# Antibody substitutions against a STAS domain-containing protein

Target, a STAS domain-containing protein from Verrucomicrobiota: MYSVEADKSKRLVVISAAGRVTKEEAKQAAQRVRDILKDFAPGFRVLADFRWLQSMDTAAARHLAEIMDALTEKKVESVIRVMPDPHKDIGLNILSQFHYGPEIQITTFDTLADALQSLVKEGGETSEGMATRDQ

Starting antibody Fv, with heavy (H:) and light (L:) chains each numbered sequentially: VH: EVQLVQSGAEVKKPGASVKVSCKASGYTFTDDTMHWVRQAPGQGLEWIGGIMPELGRTIYRRKFQGRVTMTADTSTSTVYMELSSLRSEDTAVYYCARLSFNANTYWGQGTLVTVSS VL: DVQVTQSPSSLSASVGDRVTITCRSSQSLYYPNGINLLSWYLHKPGKAPQLLIYEASNRASGVPDRFSGSGSGTDFTLTISSLQPEDFATYYCMQGYQVPYTFGQGTKVEIK

Predicted structure:
Amino acid sequence: MYSVEADKSKRLVVISAAGRVTKEEAKQAAQRVRDILKDFAPGFRVLADFRWLQSMDTAAARHLAEIMDALTEKKVESVIRVMPDPHKDIGLNILSQFHYGPEIQITTFDTLADALQSLVKEGGETSEGMATRDQ
Amino acid sequence: EVQLVQSGAEVKKPGASVKVSCKASGYTFTDDTMHWVRQAPGQGLEWIGGIMPELGRTIYRRKFQGRVTMTADTSTSTVYMELSSLRSEDTAVYYCARLSFNANTYWGQGTLVTVSS
Amino acid sequence: DVQVTQSPSSLSASVGDRVTITCRSSQSLYYPNGINLLSWYLHKPGKAPQLLIYEASNRASGVPDRFSGSGSGTDFTLTISSLQPEDFATYYCMQGYQVPYTFGQGTKVEIK
Repeated sequence: MYSVEADKSKRLVVISAAGRVTKEEAKQAAQRVRDILKDFAPGFRVLADFRWLQSMDTAAARHLAEIMDALTEKKVESVIRVMPDPHKDIGLNILSQFHYGPEIQITTFDTLADALQSLVKEGGETSEGMATRDQ
Repeated sequence: EVQLVQSGAEVKKPGASVKVSCKASGYTFTDDTMHWVRQAPGQGLEWIGGIMPELGRTIYRRKFQGRVTMTADTSTSTVYMELSSLRSEDTAVYYCARLSFNANTYWGQGTLVTVSS
Repeated sequence: DVQVTQSPSSLSASVGDRVTITCRSSQSLYYPNGINLLSWYLHKPGKAPQLLIYEASNRASGVPDRFSGSGSGTDFTLTISSLQPEDFATYYCMQGYQVPYTFGQGTKVEIK
């Protein structure tokens, strides 16, 4: 199971996966990402919510690579992952390093709450005309 | 059970190329990454780059970019590293390694490449 | 690039000594749930590198209890509680946090 959602006003793409991700699901997700990115400007962010991801078919890795390449081509600024299982995260980190360039910021949180808090702080700091809070 | 077996020692002249092979067995070759690390005489270990065999996707350390090519043949579970425009400072033992950064890390036996004029 | 620096570069010790080697990273190697992507290797001439410690503190299979790893973030330590004759070797730390993957310069442990 997967979802791909976009918020152009926040310059944010949300990718979620749960359970076992099949080759066909990964292929569909890659196409959805490409379609969404047609309307995005460089410097957007991604939230990858993998809290419920159990496994992914070996054949799905090609399509995950296609997603990462599409994000890189559109100059994603940062990728924020939510991955409570640290051993699954090691595998995803290795994969990410083969596809994302060194200038792309990758941060992993074990809870969605911490990831969302990070997004709010970054959004507030980058918002035009909005005062950032001290502390 | 997991084995990485490399091709034999090579002697090359400056300016030549060398191609080292690494044959994997005892695991699913297409599910992981393979890396190359070298050690020159009197020097430490140096990561050269890596390949995802299923995709053919590669990453090279910048100092080797343009001189190194890594390829995989999934039908034979074999990874290759080719280093071109050899110099005397490329004399080293070259290792292939499955670097999983957990308990499942494995190394080949090493291949001595000697570059002499 | 992430750099890792070992100290000392070499040391002389006797069988039975406690040996401590440090590794410092130029940036944190820590994930929020307690994983540090730092490994320790033992390397002897003519042999492949041997994994001793993964994730900063976990002993690899078949590694004796006298080897232990500790530390988090940027500062890491390998300890050999009672040095044995087979432990005379060069030791490397390696960060796996991001490419290019980097090794420390090595610590040669020699017999006194």

All structures and effects described here come from computational prediction rather than measurement.

## Design 1: L:p.Tyr31Met/L:p.Pro32Tyr

Q: In CDR-L1, L:Tyr31 rests against target Asn93, and L:Pro32 against target Thr108. What happens with methionine and tyrosine, respectively?

A: The pair is predicted to improve binding, and this design becomes the parent sequence. L:Met31 still meets target Asn93, while L:Tyr32 spans target Met83, Pro86 and Thr108. The broad ring plausibly covers more surface, though neither substitution is tested alone.

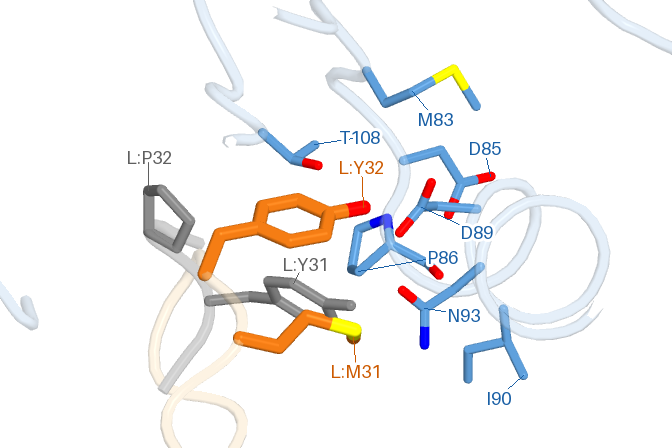
L:p.Tyr31Met/L:p.Pro32Tyr near target Met83, Pro86, Asn93 and Thr108, with old side chains gray, new ones orange and target residues blue. The close-ups each come from a single predicted structure, whose polar contacts are dashed; the text follows the consensus of the predictions, so the two can differ.

## Design 2: L:p.Met31Tyr/L:p.Gly96Leu

Q: L:Met31 touches target Asn93, and the backbone of L:Gly96 in CDR-L3 hydrogen-bonds to target Gln97. What follows from restoring tyrosine and introducing leucine?

A: Together they are predicted to improve binding, so both enter the parent sequence. L:Tyr31 contacts target Asn93 and hydrogen-bonds to target Asp89, while L:Leu96 keeps the backbone bond. A hydroxyl may suit this polar patch, and replacing glycine may steady the loop.

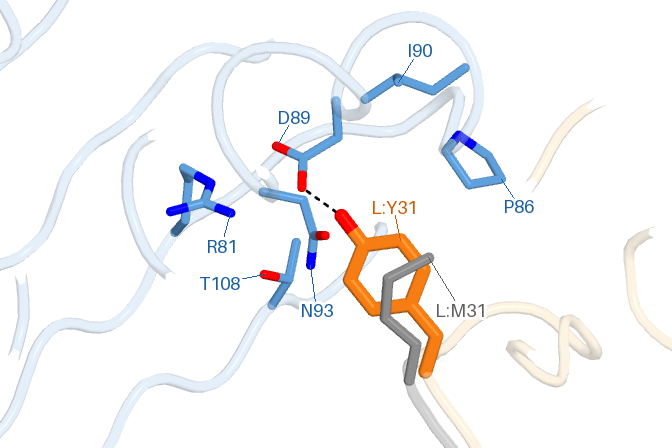
L:p.Met31Tyr beside target Arg81, Asp89 and Asn93.

## Design 3: H:p.Thr28Glu/H:p.Ile59Val

Q: H:Thr28 in CDR-H1 has no lasting target contact, and H:Ile59 in CDR-H2 leans on target Phe98. Do an added charge and a shorter side chain matter?

A: Predicted binding is essentially unchanged, and the parent sequence stays. H:Glu28 finds no stable partner, and H:Val59 still reaches target Phe98, which may explain the tolerance.

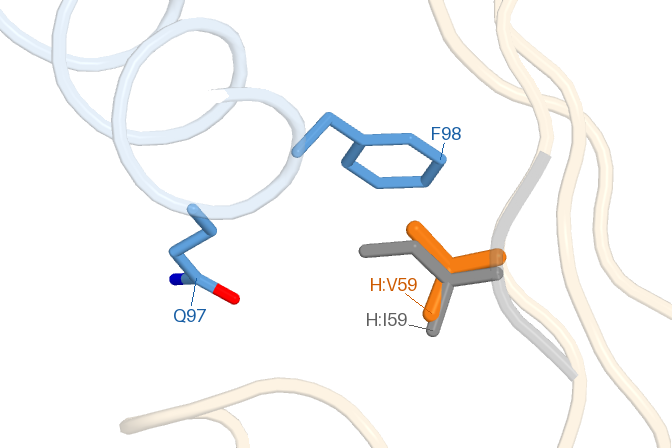
H:p.Ile59Val beside target Gln97 and Phe98.

## Design 4: L:p.Tyr32Ser/L:p.Gln98Leu

Q: L:Tyr32 hydrogen-bonds to the target Met83 backbone and covers target Pro86, Thr108, Phe109 and Asp110. L:Gln98 in CDR-L3 grazes target Gln97. How do serine and leucine compare?

A: This design is predicted to impair binding greatly and is dropped. L:Ser32 keeps the backbone bond and adds a hydrogen bond to target Asp110, but its packing shrinks to target Pro86. L:Leu98 remains peripheral, so lost ring coverage is a likely explanation.

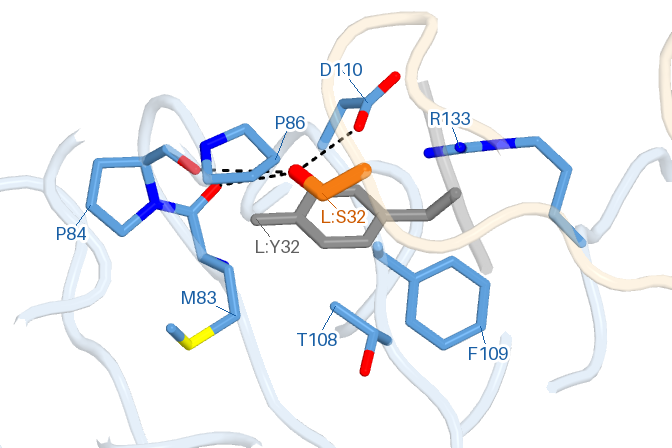
L:p.Tyr32Ser among target Met83, Pro86, Thr108, Phe109 and Asp110.

## Design 5: L:p.Ile35Ser

Q: L:Ile35 in CDR-L1 lies against target Pro86. What does a small polar residue do here?

A: Serine is predicted to impair binding, so isoleucine stays. L:Ser35 still touches target Pro86, but probably offers its ring less nonpolar surface.

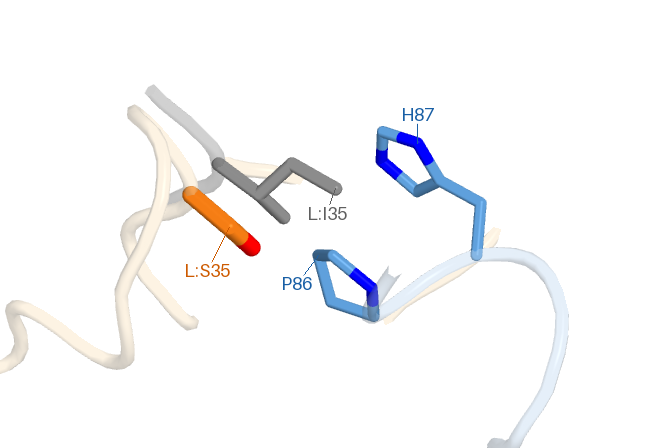
L:p.Ile35Ser next to target Pro86 and His87.

## Design 6: H:p.Arg57Leu/L:p.Asn33Tyr

Q: H:Arg57 in CDR-H2 forms a salt bridge with target Asp69 and contacts target Phe98 and His99. L:Asn33 in CDR-L1 touches target Pro86. What do leucine and tyrosine bring?

A: The combination is predicted to impair binding severely, and neither is kept. H:Leu57 only brushes target Phe98, while L:Tyr33 spreads over target Pro84, Asp85, Pro86 and Asp110. The antibody shifts, separating H:His35 from target Phe98 and H:Met52 from target Leu95. Either substitution could be responsible.

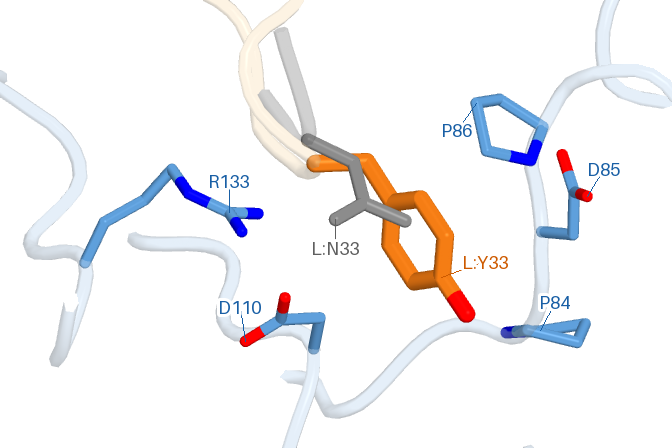
L:p.Asn33Tyr near target Pro84, Asp85, Pro86 and Asp110.

## Design 7: H:p.Arg57Ser

Q: The parent sequence still has H:Arg57, paired with target Asp69 and lying against target Phe98 and His99. What if it alone becomes serine?

A: The substitution is predicted to improve binding and joins the parent sequence. The salt bridge disappears, but H:Ser57 hydrogen-bonds to target His99, and nearby H:Glu54 gains contacts with target Thr58 and Arg62. A compact polar residue may let the loop settle against these helices.

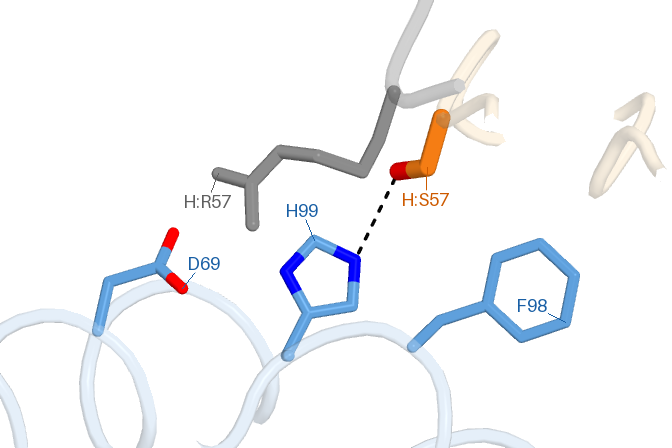
H:p.Arg57Ser with target Asp69, Phe98 and His99.

## Design 8: H:p.Thr58Ser/L:p.Glu55Gln

Q: H:Thr58 in CDR-H2 skims target Phe98, while L:Glu55 in CDR-L2 rests against and hydrogen-bonds to target His87. How do two conservative substitutions fare?

A: They are predicted to impair binding and are set aside. H:Ser58 remains marginal, but L:Gln55 loses steady contact with the target, suggesting that the histidine prefers a carboxylate to a neutral amide.

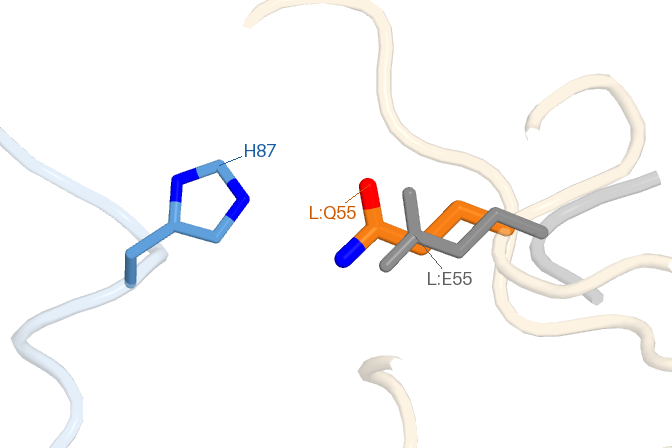
L:p.Glu55Gln near target His87.

## Design 9: L:p.Ile35His

Q: L:Ile35 still sits against target Pro86. What is the effect of histidine?

A: Histidine is predicted to impair binding sharply and is not retained. L:His35 reaches target Pro86, but L:Glu55 loses its packing against target His87. Taken with serine, this suggests that the position prefers an aliphatic side chain.

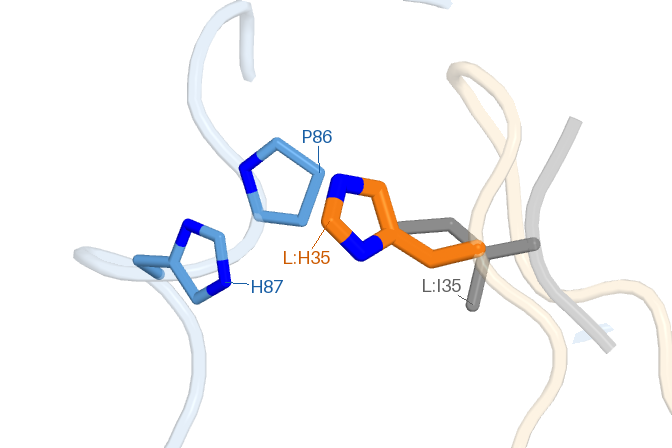
L:p.Ile35His beside target Pro86 and His87.

## Design 10: H:p.Ile59Leu/L:p.Tyr97Thr

Q: H:Ile59 contacts target Phe98. In CDR-L3, L:Tyr97 hydrogen-bonds through its backbone to target Gln97, and both lies against target Arg133 and bonds to its backbone. What happens with leucine and threonine?

A: The parent sequence stands, as the pair is predicted to impair binding. H:Leu59 preserves its contact, whereas L:Thr97 merely grazes target Gln97. Losing the tyrosine's packing and hydrogen bonds probably contributes.

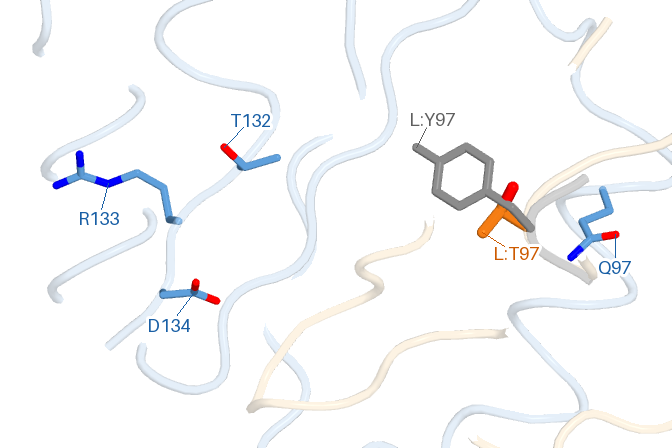
L:p.Tyr97Thr near target Gln97 and Arg133.

## Design 11: L:p.Tyr30Asn/L:p.Tyr31Ser

Q: In CDR-L1, L:Tyr30 touches target Ala131. L:Tyr31 now hydrogen-bonds to target Arg81 and Asn93 and lies over target Pro86 and Asn93. How do smaller polar residues compare?

A: They are predicted to impair binding greatly and are discarded. L:Asn30 has no steady partner, and L:Ser31 only brushes target Gln135. Both seem too short to replace the rings.

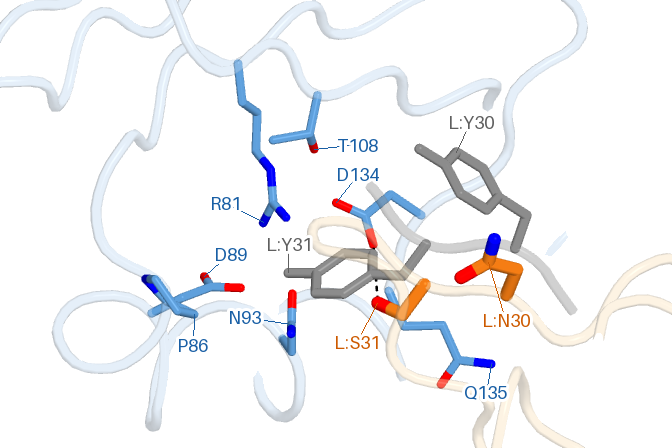
L:p.Tyr30Asn/L:p.Tyr31Ser with target Arg81, Pro86, Asn93 and Gln135.

## Design 12: L:p.Asn33Arg/L:p.Tyr97Leu

Q: L:Asn33 meets target Pro86, and L:Tyr97 engages target Gln97 and Arg133. What do arginine and leucine change?

A: This pairing is predicted to impair binding, leaving the parent sequence in place. L:Arg33 adds a salt bridge to target Asp110 and a hydrogen bond to the target Pro84 backbone. L:Leu97 keeps its backbone bond but loses target Arg133. That loss, or the cost of confining arginine, may outweigh the gains.

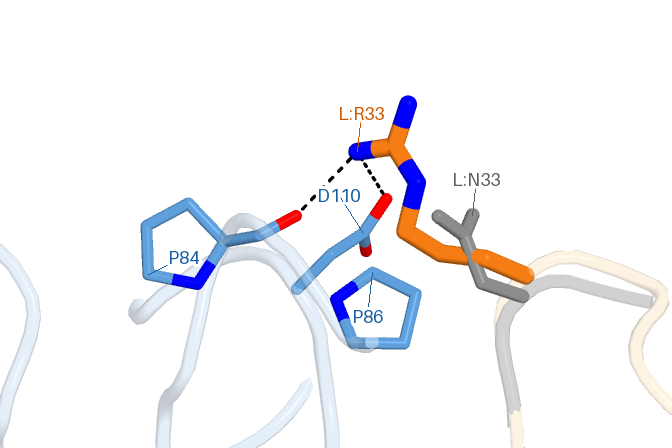
L:p.Asn33Arg beside target Pro84, Pro86 and Asp110.

## Design 13: L:p.Tyr30Phe/L:p.Tyr31Met

Q: L:Tyr30 contacts target Ala131, and L:Tyr31 hydrogen-bonds to target Arg81 and Asn93. What if both stay large but lack hydroxyls?

A: The change is predicted to impair binding severely, so both tyrosines remain. L:Phe30 makes no lasting contact, L:Met31 touches target Asp89 and Asn93 without hydrogen bonds, and neighboring L:Tyr32 loses several contacts. The hydroxyls may help position the loop, which would mean that design 1 gains despite its methionine.

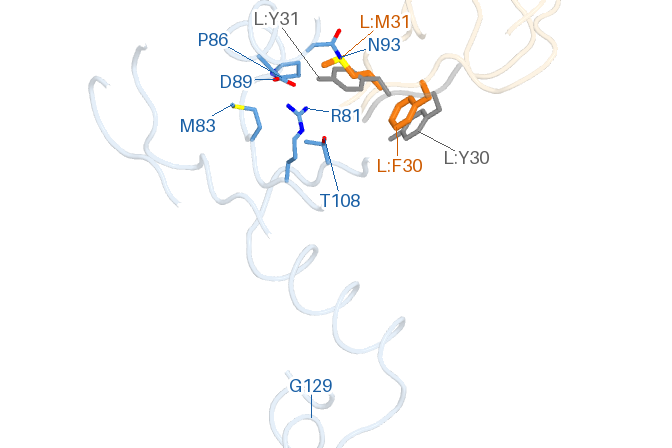
L:p.Tyr30Phe/L:p.Tyr31Met near target Arg81, Asp89 and Asn93.

## Design 14: H:p.Glu54Leu/L:p.Leu96Ser

Q: H:Glu54 in CDR-H2 touches target Thr58, and its backbone hydrogen-bonds to target Arg62. The L:Leu96 backbone bonds to target Gln97. How do leucine and serine fare?

A: Together they are predicted to impair binding, and neither is carried forward. H:Leu54 keeps its packing but loses the backbone bond, L:Ser96 keeps its bond, and H:His35 leaves target Phe98. Altered seating of either loop could account for this.

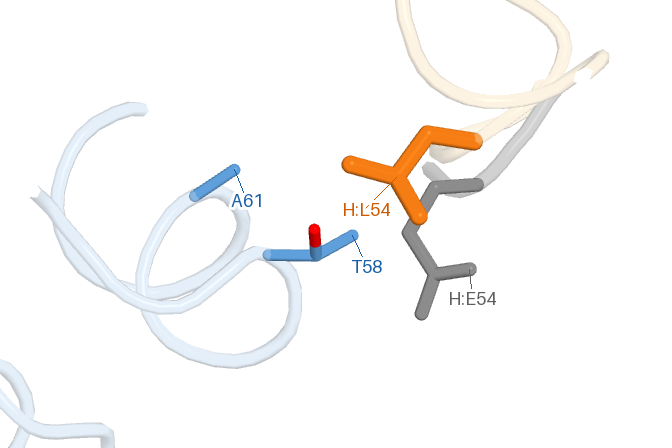
H:p.Glu54Leu next to target Thr58 and Ala61.

## Design 15: L:p.Tyr30Trp/L:p.Tyr32Arg

Q: L:Tyr30 meets target Ala131, while L:Tyr32 covers target Met83, Pro86, Thr108, Phe109 and Asp110. What do a larger ring and a positive charge do?

A: The pair is predicted to impair binding greatly and is dropped. L:Trp30 only skims target Thr132. L:Arg32 forms salt bridges with target Asp89 and Asp110 but packs against target Pro86 alone, and L:Glu55 loses target His87. Charge pairing apparently cannot offset these losses.

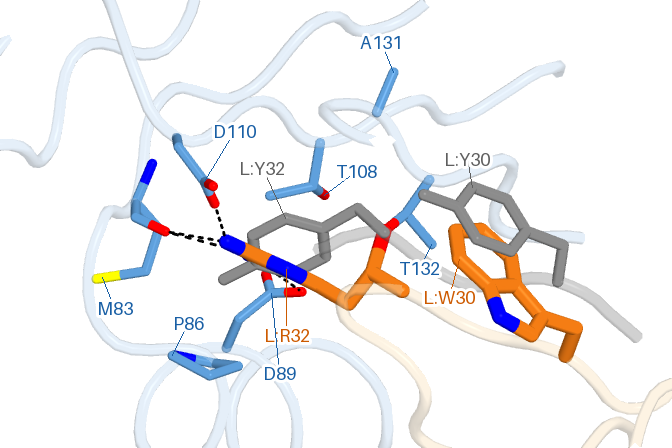
L:p.Tyr30Trp/L:p.Tyr32Arg among target Pro86, Asp89, Asp110 and Thr132.

## What the target wants from a binder

Design 7 is the best overall, with far better predicted binding than the start. It carries H:p.Arg57Ser/L:p.Pro32Tyr/L:p.Gly96Leu.

Its sequence: VH: EVQLVQSGAEVKKPGASVKVSCKASGYTFTDDTMHWVRQAPGQGLEWIGGIMPELGSTIYRRKFQGRVTMTADTSTSTVYMELSSLRSEDTAVYYCARLSFNANTYWGQGTLVTVSS VL: DVQVTQSPSSLSASVGDRVTITCRSSQSLYYYNGINLLSWYLHKPGKAPQLLIYEASNRASGVPDRFSGSGSGTDFTLTISSLQPEDFATYYCMQLYQVPYTFGQGTKVEIK

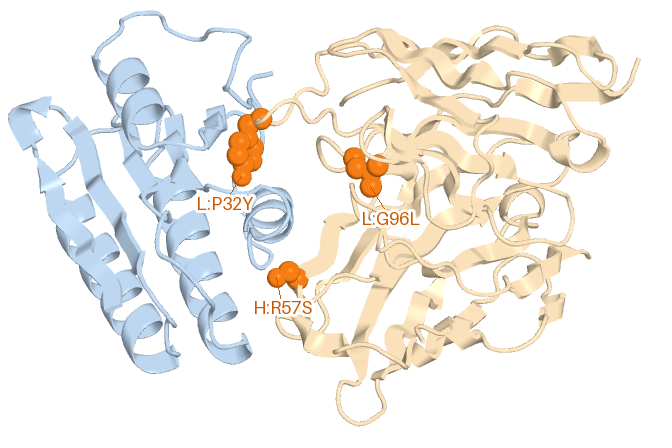
The final complex, with the target pale blue, the binder pale orange and side chains that differ from the start as orange spheres.

In the light chain, the predictions favor tyrosines that combine packing with hydrogen bonds: L:Tyr31 at target Arg81 and Asn93, L:Tyr32 across the patch around target Met83 and Thr108, and L:Tyr97 at target Gln97 and Arg133. They also favor aliphatic L:Ile35 against target Pro86 and acidic L:Glu55 at target His87, and support keeping L:Tyr30, L:Asn33 and L:Leu96. Except for L:Ile35, these preferences rest on paired substitutions.

In the heavy chain, they favor small, polar H:Ser57 at target His99, with H:Thr33, H:His35, H:Met52 and H:Ile59 surrounding target Phe98. Valine appears tolerable in place of H:Ile59.

The predictions argue against shrinking the contacting tyrosines, making L:Ile35 polar, enlarging L:Asn33, neutralizing L:Glu55 or trading aromatic packing for salt bridges.